Substitutions in a minibinder against an actinomycete Nudix hydrolase domain

The target was a Nudix hydrolase domain-containing protein from Actinomycetes.

Target sequence: MAELPRHSVSVAGVVVRDDGRILVIRRADDGRWEPPGGVLELDETFEEGVRREVREETGVAVTVTRLTGVYKNLRRGVVALVFHCTPRTAREVGSSGGASPVDPPVGPRDGEAREVRWMSRDEVERMMLPAYAVRVGDAMARSGVAVRVHDGAVLLDTSAP

Starting binder sequence: SYSRIAIIYAKNHAKKTLKALREGNLEMAKQLIEAVMEDPEKGKYFIELMTAVAEGKEVDLNV

Computed backbone of the complex, before any changes:
């Protein structure tokens, strides 16, 4: 039986701190900066997947607030669902004050480290590839859900002004 | 000879790469170039566009 075309579904969180800085990770394999996220598990809701992926990659616990965009990567066959999030305070998660914004990963990771940073909007524009930097702006929009197509680096159609 | 999608992406890569170079953002320029070169069709057209720019020719990068 011939296999049907498949897409993978991923989720990600644009985590906005009170000062407007954005939680981002640097991929170990290609050095690219992105919002934290990953493949959605079959037994997870979208919010569960976002909270898990953000916690695993950055150690940050978040509140997921709303869907802000859907991004189709034509090169890799990935559909990404991206959500606005806010970090949970130390009191909301029962931690003492002074806690680091990055907790250790849940499981061990041999031979790979992820850099985690709180970037300003200007740093995002300077350091993230356009196809990913746009997701921060989309998540900070007052309302609406962006729908965009890209090749992993740049958008296909930018008919917006 | 180039598909419409390859033309659009190559032009968008060239536009963003030139902007990064003008701003002195060499890491961004490197990442954009590496990404477009992973696709042979897009990479070939991207090189043609950038070569024309380097030769001082007028190039339409709008899609």
């Amino acid at each position: 039986m011939a296999e049907l075309p498949r897409h993978s579904v991923s989720v990600a969180g644009v985590v906005v701190r009170d000062d407007g800085r954005i939680l981002v990770i640097r991929r170990a394999d290609d050095g690219r900066w992105e919002p934290p996220g990953g493949v959605l598990e079959l037994d997870e809701t979208f919010e569960e997947g976002v909270r898990r992926e953000v916690r695993e990659e950055t150690g940050v616990a978040v509140t997921v607030t709303r869907l802000t965009g859907v991004y189709k990567n034509l090169r890799r066959g990935v559909v990404a669902l991206v959500f606005h999030c806010t970090p949970r305070t130390a009191r909301e998660v029962g931690s003492s004050g002074g806690a680091s914004p990055v907790d250790p990963p849940v499981g061990p990771r041999d031979g790979e480290a992820r850099e985690v940073r709180w970037m300003s909007r200007d740093e995002v524009e300077r350091m993230m590839l356009p196809a990913y930097a746009v997701r921060v702006g989309d998540a900070m929009a007052r309302s609406g859900v962006a729908v965009r197509v890209h090749d992993g680096a740049v958008l296909l159609d930018t008919s917006a002004p | 000879s180039y598909s419409r999608i390859a033309i659009i992406y190559a032009k968008n890569h060239a536009k963003k790469t030139l902007k990064a170079l003008r701003e002195g953002n060499l890491e961004m320029a490197k990442q954009l170039i590496e990404a477009v070169m992973e696709d042979p069709e897009k990479g070939k057209y991207f090189i043609e566009l950038m070569t024309a720019v380097a030769e001082g020719k007028e190039v339409d990068l709008n899609v």

Everything that follows, structures and outcomes alike, is a prediction model's view of the interface and not a laboratory measurement.

1. Trial 1 carried the substitution E38G, set against the starting design as the first running best. Glu38 sat on the binder's helix 2, where its negative charge formed a salt bridge with the target's positively charged Arg75. Carrying E38G, the binder was predicted to bind about like the running best, so Glu38 stayed in place. In the model, Gly38 only grazed Arg75 and the salt bridge was gone. A likely reading is that this charge pair, taken alone, added little to the predicted affinity.

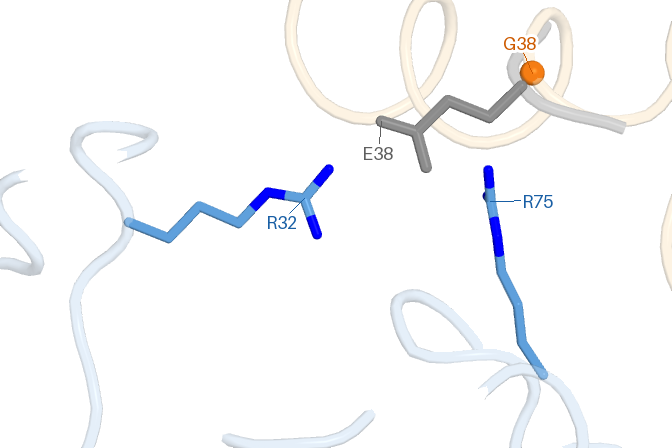
Close-up of E38G near the target's Arg32 and Arg75, with the old side chain in gray, the new one in orange and the target's residues in blue. In every panel, a dashed line is a polar contact in that particular model; the discussion ignores those that don't recur across predictions.

2. Trial 2 carried K16Y + N25A. Lys16, on helix 1, lay against the target's Pro130. Asn25, in the loop after that helix, used its side chain to hydrogen-bond to the backbone of the target's Arg126. The binder with K16Y + N25A should bind the target far less avidly than the running best, according to the prediction, and it was not carried forward. The model could not place this variant on the target with any confidence, so there were no new contacts to interpret. Alanine cannot make the hydrogen bond that asparagine made, which may have contributed, but the two substitutions came together and the blame cannot be divided between them.

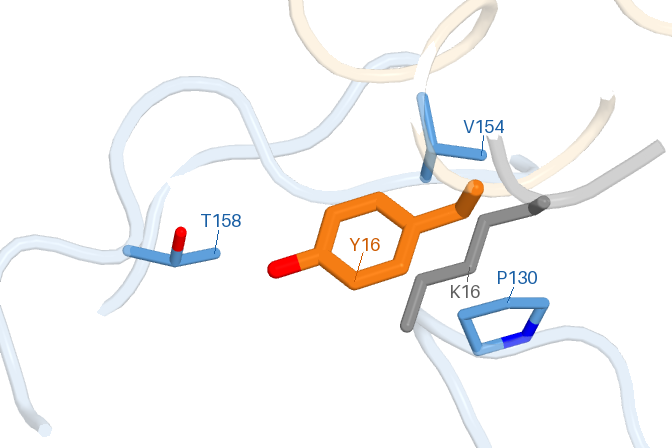
Close-up of K16Y, laid onto the earlier design's pose, near the target's Pro130, Val154 and Thr158.

3. Trial 3 returned to position 16 with a single substitution, K16H. The residue being replaced was again Lys16 on helix 1, resting against the target's Pro130. Record — substitution set K16H; standing against the running best: predicted to outperform it by a wide margin. The variant became the new running best. His16 kept the contact with Pro130 and added one with the target's Val154, while Val63, at the far end of the binder, now reached the target's Asp157. The histidine ring probably suited this nonpolar patch better than lysine's long charged chain. Tyrosine also has a ring, but it had been tried only alongside N25A, so the two results cannot be compared cleanly.

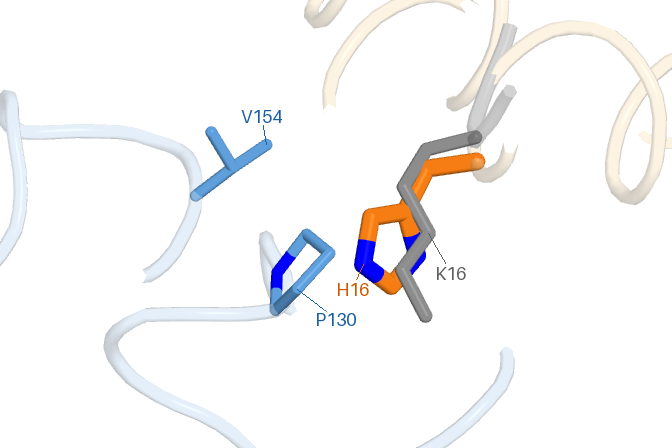
Close-up of K16H near the target's Pro130 and Val154.

4. Trial 4 carried I8L. Ile8, on helix 1, packed against the target's Leu156, one greasy side chain against another. For the binder in complex with the target, the I8L variant was predicted to be an affinity-reducing change, and Ile8 was kept. Leu8 still packed on Leu156, so the direct contact survived. The differences lay elsewhere: the binder's Tyr9 lost its packing on Val154 and Leu155, Val63 lost Asp157, and Glu38 gained a salt bridge with the target's Arg32. Isoleucine and leucine are equally greasy but differ in shape, and that difference may have been enough to shift the neighbors.

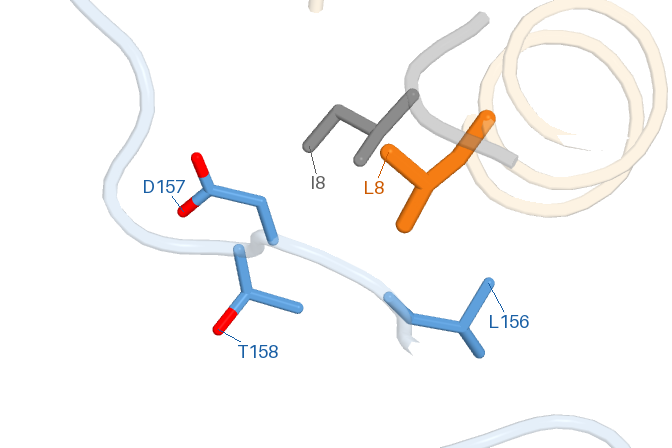
Close-up of I8L near the target's Leu156, Asp157 and Thr158.

5. Trial 5 carried Y9I + N12Q, both on helix 1. Tyr9 packed on the target's His150, Asp151, Val154, Leu155 and Leu156, and its side chain hydrogen-bonded to the backbone of His150. Asn12 packed on Val154 and hydrogen-bonded through its side chain to the backbone of Leu155. Modeling suggested that, upon Y9I + N12Q, the binder roughly retained its affinity for the target, and the running best stood. Ile9 kept Asp151, Val154 and Leu156 but gave up the rest, while Gln12 preserved both of asparagine's interactions. Elsewhere, the binder's Ile5 gained packing on Leu74, Lys42 lost its salt bridge with Asp151, and Val63 lost Asp157. Glutamine carries the same amide group as asparagine, which probably explains why the hydrogen bond survived. How each substitution weighed on the overall result remains unknown.

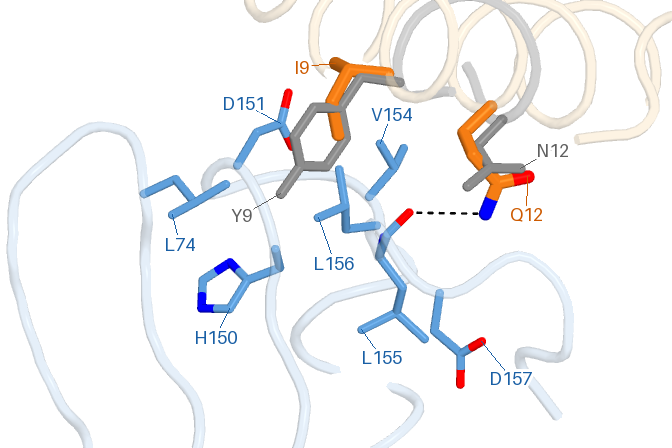
Close-up of Y9I + N12Q near the target's Leu74, His150, Asp151, Val154, Leu155, Leu156 and Asp157.

6. Trial 6 carried N12H. Asn12 was still packing on Val154 and holding the backbone of Leu155 with its side chain. The sequence containing N12H was predicted to bind the target more loosely, so Asn12 remained. His12 merely brushed Val154, Leu155 and Leu156, and the hydrogen bond disappeared. Nearby, Ile8 lost Leu156, and Tyr9 lost His150 and Val154; farther off, the binder's Gln31 picked up packing on Leu129. The likeliest reason is the loss of the amide group, since glutamine, which has one, had kept that hydrogen bond in the previous trial.

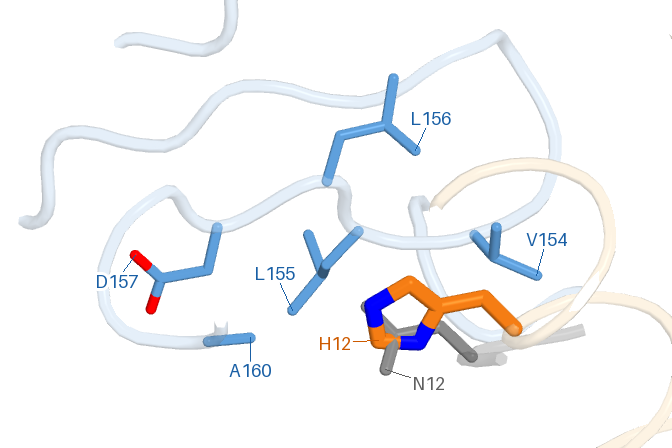
Close-up of N12H near the target's Val154, Leu155, Leu156, Asp157 and Ala160.

7. Trial 7 carried V63I, at the binder's last residue. Val63 sat in a loop and packed on the target's Asp157. Carrying V63I, the binder was predicted to bind worse than the running best, and valine was retained. Ile63 made no steady contact with the target. Losing the touch on Asp157 may have played a part, but that same contact had vanished in trial 5 without a clear predicted cost, so the contacts explain this result only weakly.

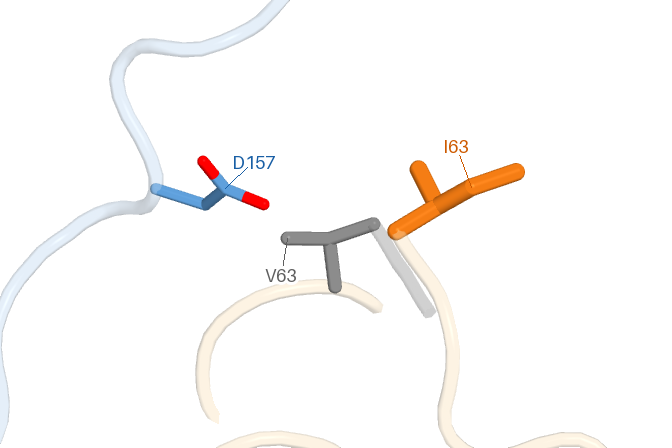
Close-up of V63I near the target's Asp157.

8. Trial 8 carried H13Y. His13, on helix 1, hydrogen-bonded to the target's Asp151 and packed on Val154. The binder with H13Y should bind the target more avidly than the running best, by the model's estimate, and it became the new running best. Tyr13 kept the hydrogen bond to Asp151 and the packing on Val154, and it added packing on Asp151 and Ala153. Next to it, Tyr9 gained a hydrogen bond to the backbone of Asp151 but lost its packing on Leu155. Tyrosine probably helped because it is larger than histidine and still has a polar group to offer Asp151.

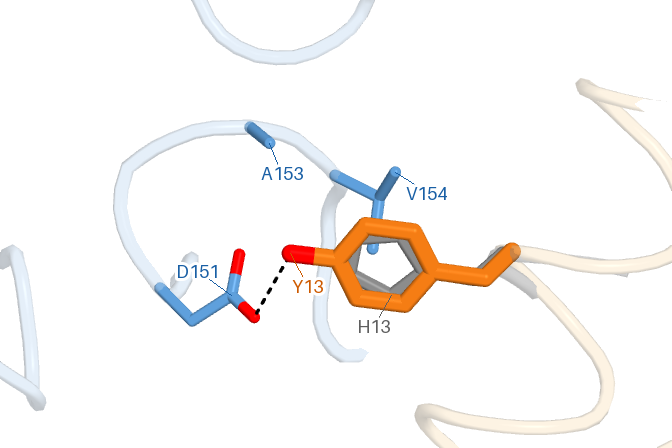
Close-up of H13Y near the target's Asp151, Ala153 and Val154.

9. Trial 9 carried V63S. In the current running best, Val63 did no more than graze the target's Asp157 and Ala160. Record — substitution set V63S; standing against the running best: predicted to match it, more or less. The valine stayed. Ser63 still skimmed Asp157 and no longer reached Ala160. With so little contact to begin with, swapping a greasy side chain for a small polar one probably had little to disturb.

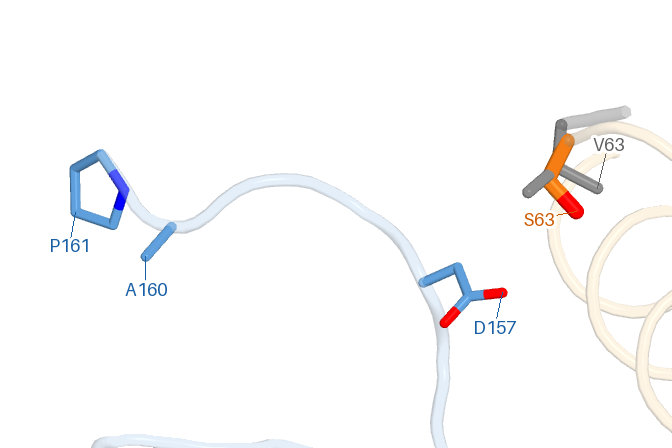
Close-up of V63S near the target's Asp157, Ala160 and Pro161.

10. Trial 10 carried R4P. Arg4 sat near the start of helix 1 and had no steady contact with the target. For the binder in complex with the target, the R4P variant was predicted to be an affinity-reducing change, and Arg4 was kept. Pro4 made no steady contact either, so the interface itself does not account for the drop. Proline is generally a poor fit within a helix, so the substitution may have disturbed the helix that carries much of the binding surface.

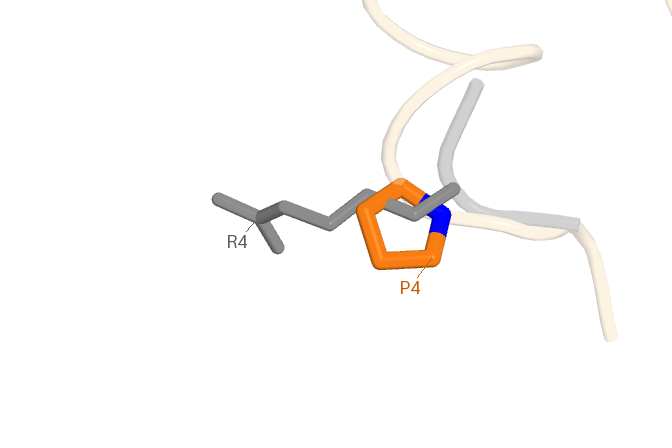
Close-up of R4P, where no target residue is close enough to be drawn.

11. Trial 11 carried M28L + E58K. Met28, on helix 2, packed on the target's Met127, Met128 and Leu129. Glu58, in a loop, had no steady contact with the target. Modeling suggested that, upon M28L + E58K, the binder lost affinity for the target, and neither substitution was carried forward. Leu28 held on to Leu129 alone, and Lys58 stayed clear of the target. There were gains elsewhere: Tyr9 packed on Leu155, Asn12 hydrogen-bonded to the backbone of Asp157, and Val63 packed on Thr158. Leucine's shorter side chain may have been unable to cover what methionine had covered, though a contribution from E58K cannot be ruled out.

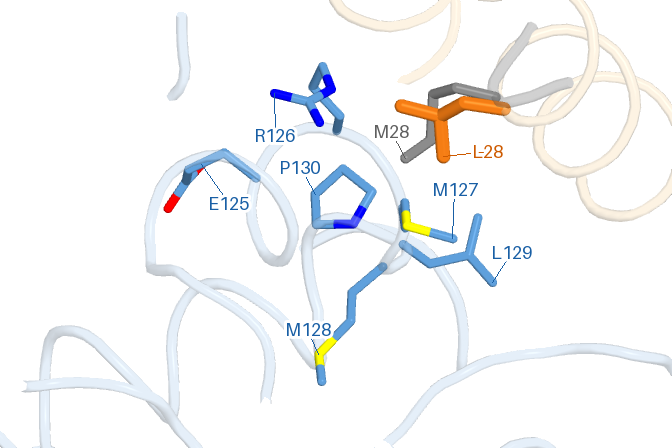
Close-up of M28L near the target's Glu125, Arg126, Met127, Met128, Leu129 and Pro130.

12. Trial 12 carried Y9L + V53I. Tyr9 packed on His150, Asp151, Val154 and Leu156, and its side chain hydrogen-bonded to the backbone of His150 and Asp151. Val53, on helix 3, had no steady contact with the target. The sequence containing Y9L + V53I was predicted to bind the target more tightly, and it became the new running best. Leu9 packed only on Asp151 and Leu156, and Ile53 remained away from the target. The contact list actually shrank, so it does not explain the gain. One possibility is that a greasy side chain at position 9 suits Leu156 well enough to do without tyrosine's hydrogen bonds, but the two substitutions were not separated.

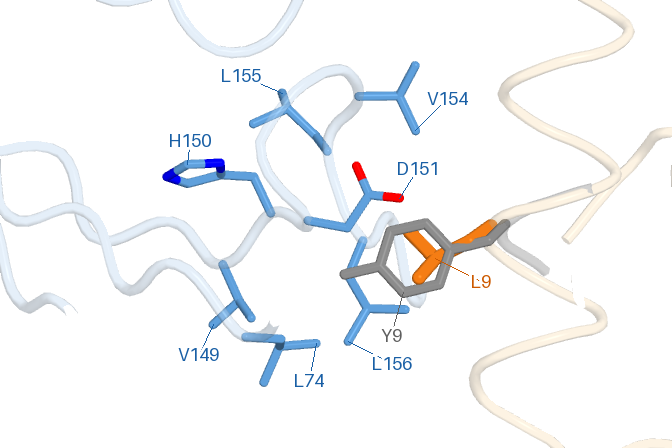
Close-up of Y9L near the target's Leu74, Val149, His150, Asp151, Val154, Leu155 and Leu156.

13. Trial 13 carried A14V. Ala14, on helix 1, had no steady contact with the target. Carrying A14V, the binder was predicted to bind about like the running best, and alanine was kept. Val14 had no steady contact either. A slightly larger greasy side chain away from the interface probably had little to change there.

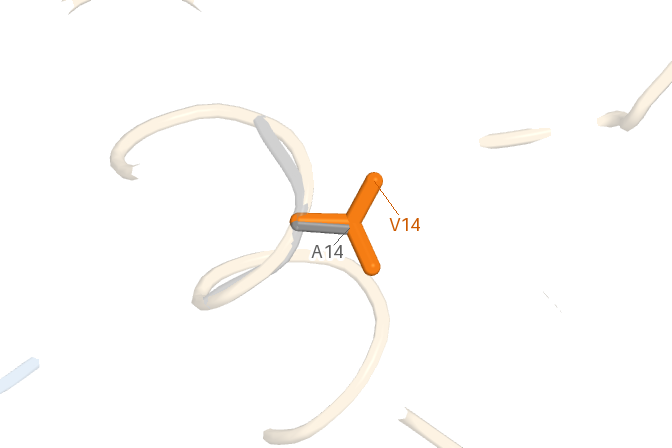
Close-up of A14V, where no target residue is close enough to be drawn.

14. Trial 14 carried A35S. Ala35, on helix 2, lightly touched the target's Arg32, Arg75 and Ala153. The binder with A35S should bind the target about as avidly as the running best, the prediction said, and Ala35 stayed. Ser35 lightly touched the same residues. The two side chains are close in size, which probably accounts for the small effect.

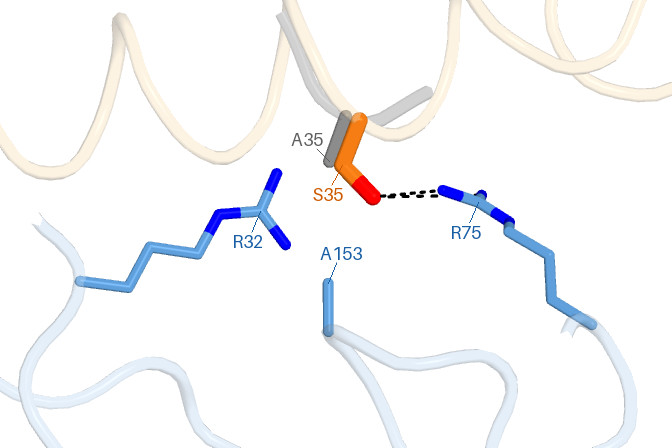
Close-up of A35S near the target's Arg32, Arg75 and Ala153.

15. Trial 15 carried M28I + E38M, both on helix 2. Met28 packed on Met127, Met128 and Leu129, while Glu38 packed on Arg75 and formed a salt bridge with it. Record — substitution set M28I + E38M; standing against the running best: predicted to underperform it. Both original residues were kept. Ile28 retained Met127 and Met128 but lost Leu129, and Met38 had no steady contact with the target. An uncharged methionine cannot form a salt bridge, yet losing that bridge in trial 1 had cost little, so the change at position 28 may have mattered more. The pairing leaves that open.

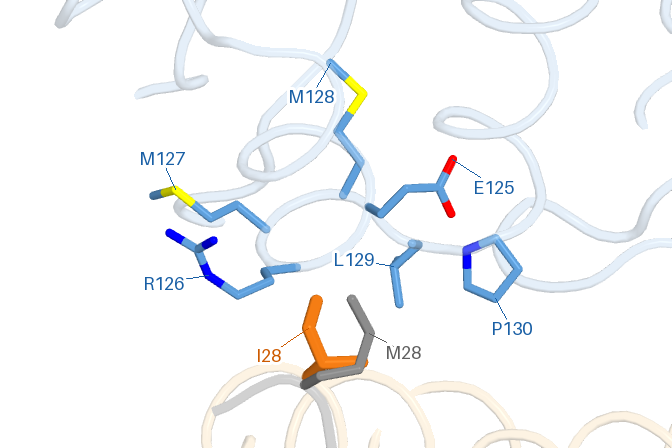
Close-up of M28I near the target's Glu125, Arg126, Met127, Met128, Leu129 and Pro130.

16. Trial 16 carried Y13M. Tyr13, on helix 1, hydrogen-bonded to Asp151 and packed on Asp151, Ala153 and Val154. For the binder in complex with the target, the Y13M variant was predicted to be an affinity-reducing change, and Tyr13 was kept. Met13 packed on Val154 only, although the backbone of Glu38 gained a hydrogen bond to Arg75. Methionine has no hydroxyl group with which to replace tyrosine's hydrogen bond, and that is the probable reason.

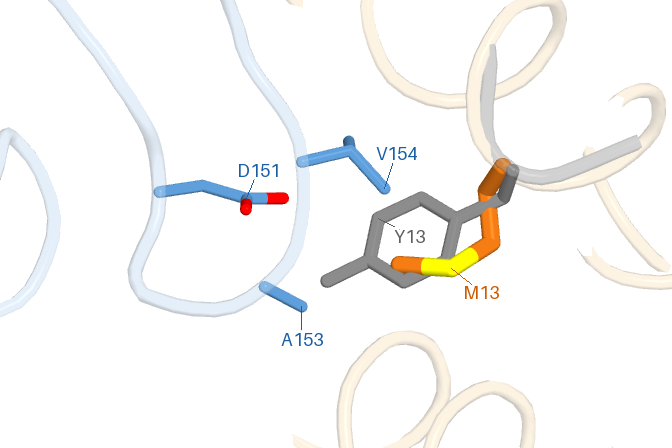
Close-up of Y13M near the target's Asp151, Ala153 and Val154.

The overall best was therefore the variant from trial 12, which carried K16H, H13Y, Y9L and V53I together. It was predicted to bind far better than the starting design, with a confidently modeled interface.

Final binder sequence: SYSRIAIILAKNYAKHTLKALREGNLEMAKQLIEAVMEDPEKGKYFIELMTAIAEGKEVDLNV

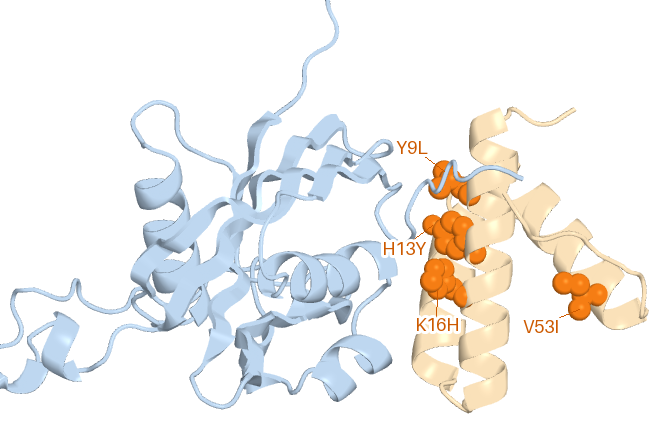
The whole final complex, with the target in pale blue, the binder in pale orange and the side chains that differ from the start as orange spheres.

So what does this target want from a binder? The predictions favored a helix 1 that lays a mostly greasy face, with a few well-placed polar groups, along the target's loop from Asp151 to Leu156. Position 8 favored isoleucine over leucine against Leu156. Position 9 tolerated the loss of tyrosine, and leucine came with a gain, though always in the company of a second substitution. Position 12 favored an amide side chain that can hold the backbone of Leu155; asparagine did this, glutamine appeared able to, and histidine did not. Position 13 favored tyrosine, which combines a ring for packing with a hydrogen bond to Asp151. Position 16 favored histidine over lysine beside Pro130 and Val154, while tyrosine there remains unjudged on its own.

On helix 2, position 28 favored methionine against Met127, Met128 and Leu129; leucine and isoleucine both accompanied losses, each with a partner substitution. Leu32 packed on Leu129 and Pro130 in the final model but was never varied. The same is true of Lys42 on helix 3, which formed a salt bridge with Asp151. Asn25 is best left alone as a precaution, since its only replacement came in a pair that failed badly in the model. Glu38's salt bridge with Arg75 looked helpful but dispensable.

As for what to avoid, the predictions spoke against proline near the start of helix 1, against side chains at position 12 that lose the hydrogen bond, and against giving up tyrosine's polar group at position 13. They also suggested that the binder's tail offers little to gain: serine at position 63 changed almost nothing, and isoleucine was predicted to do harm.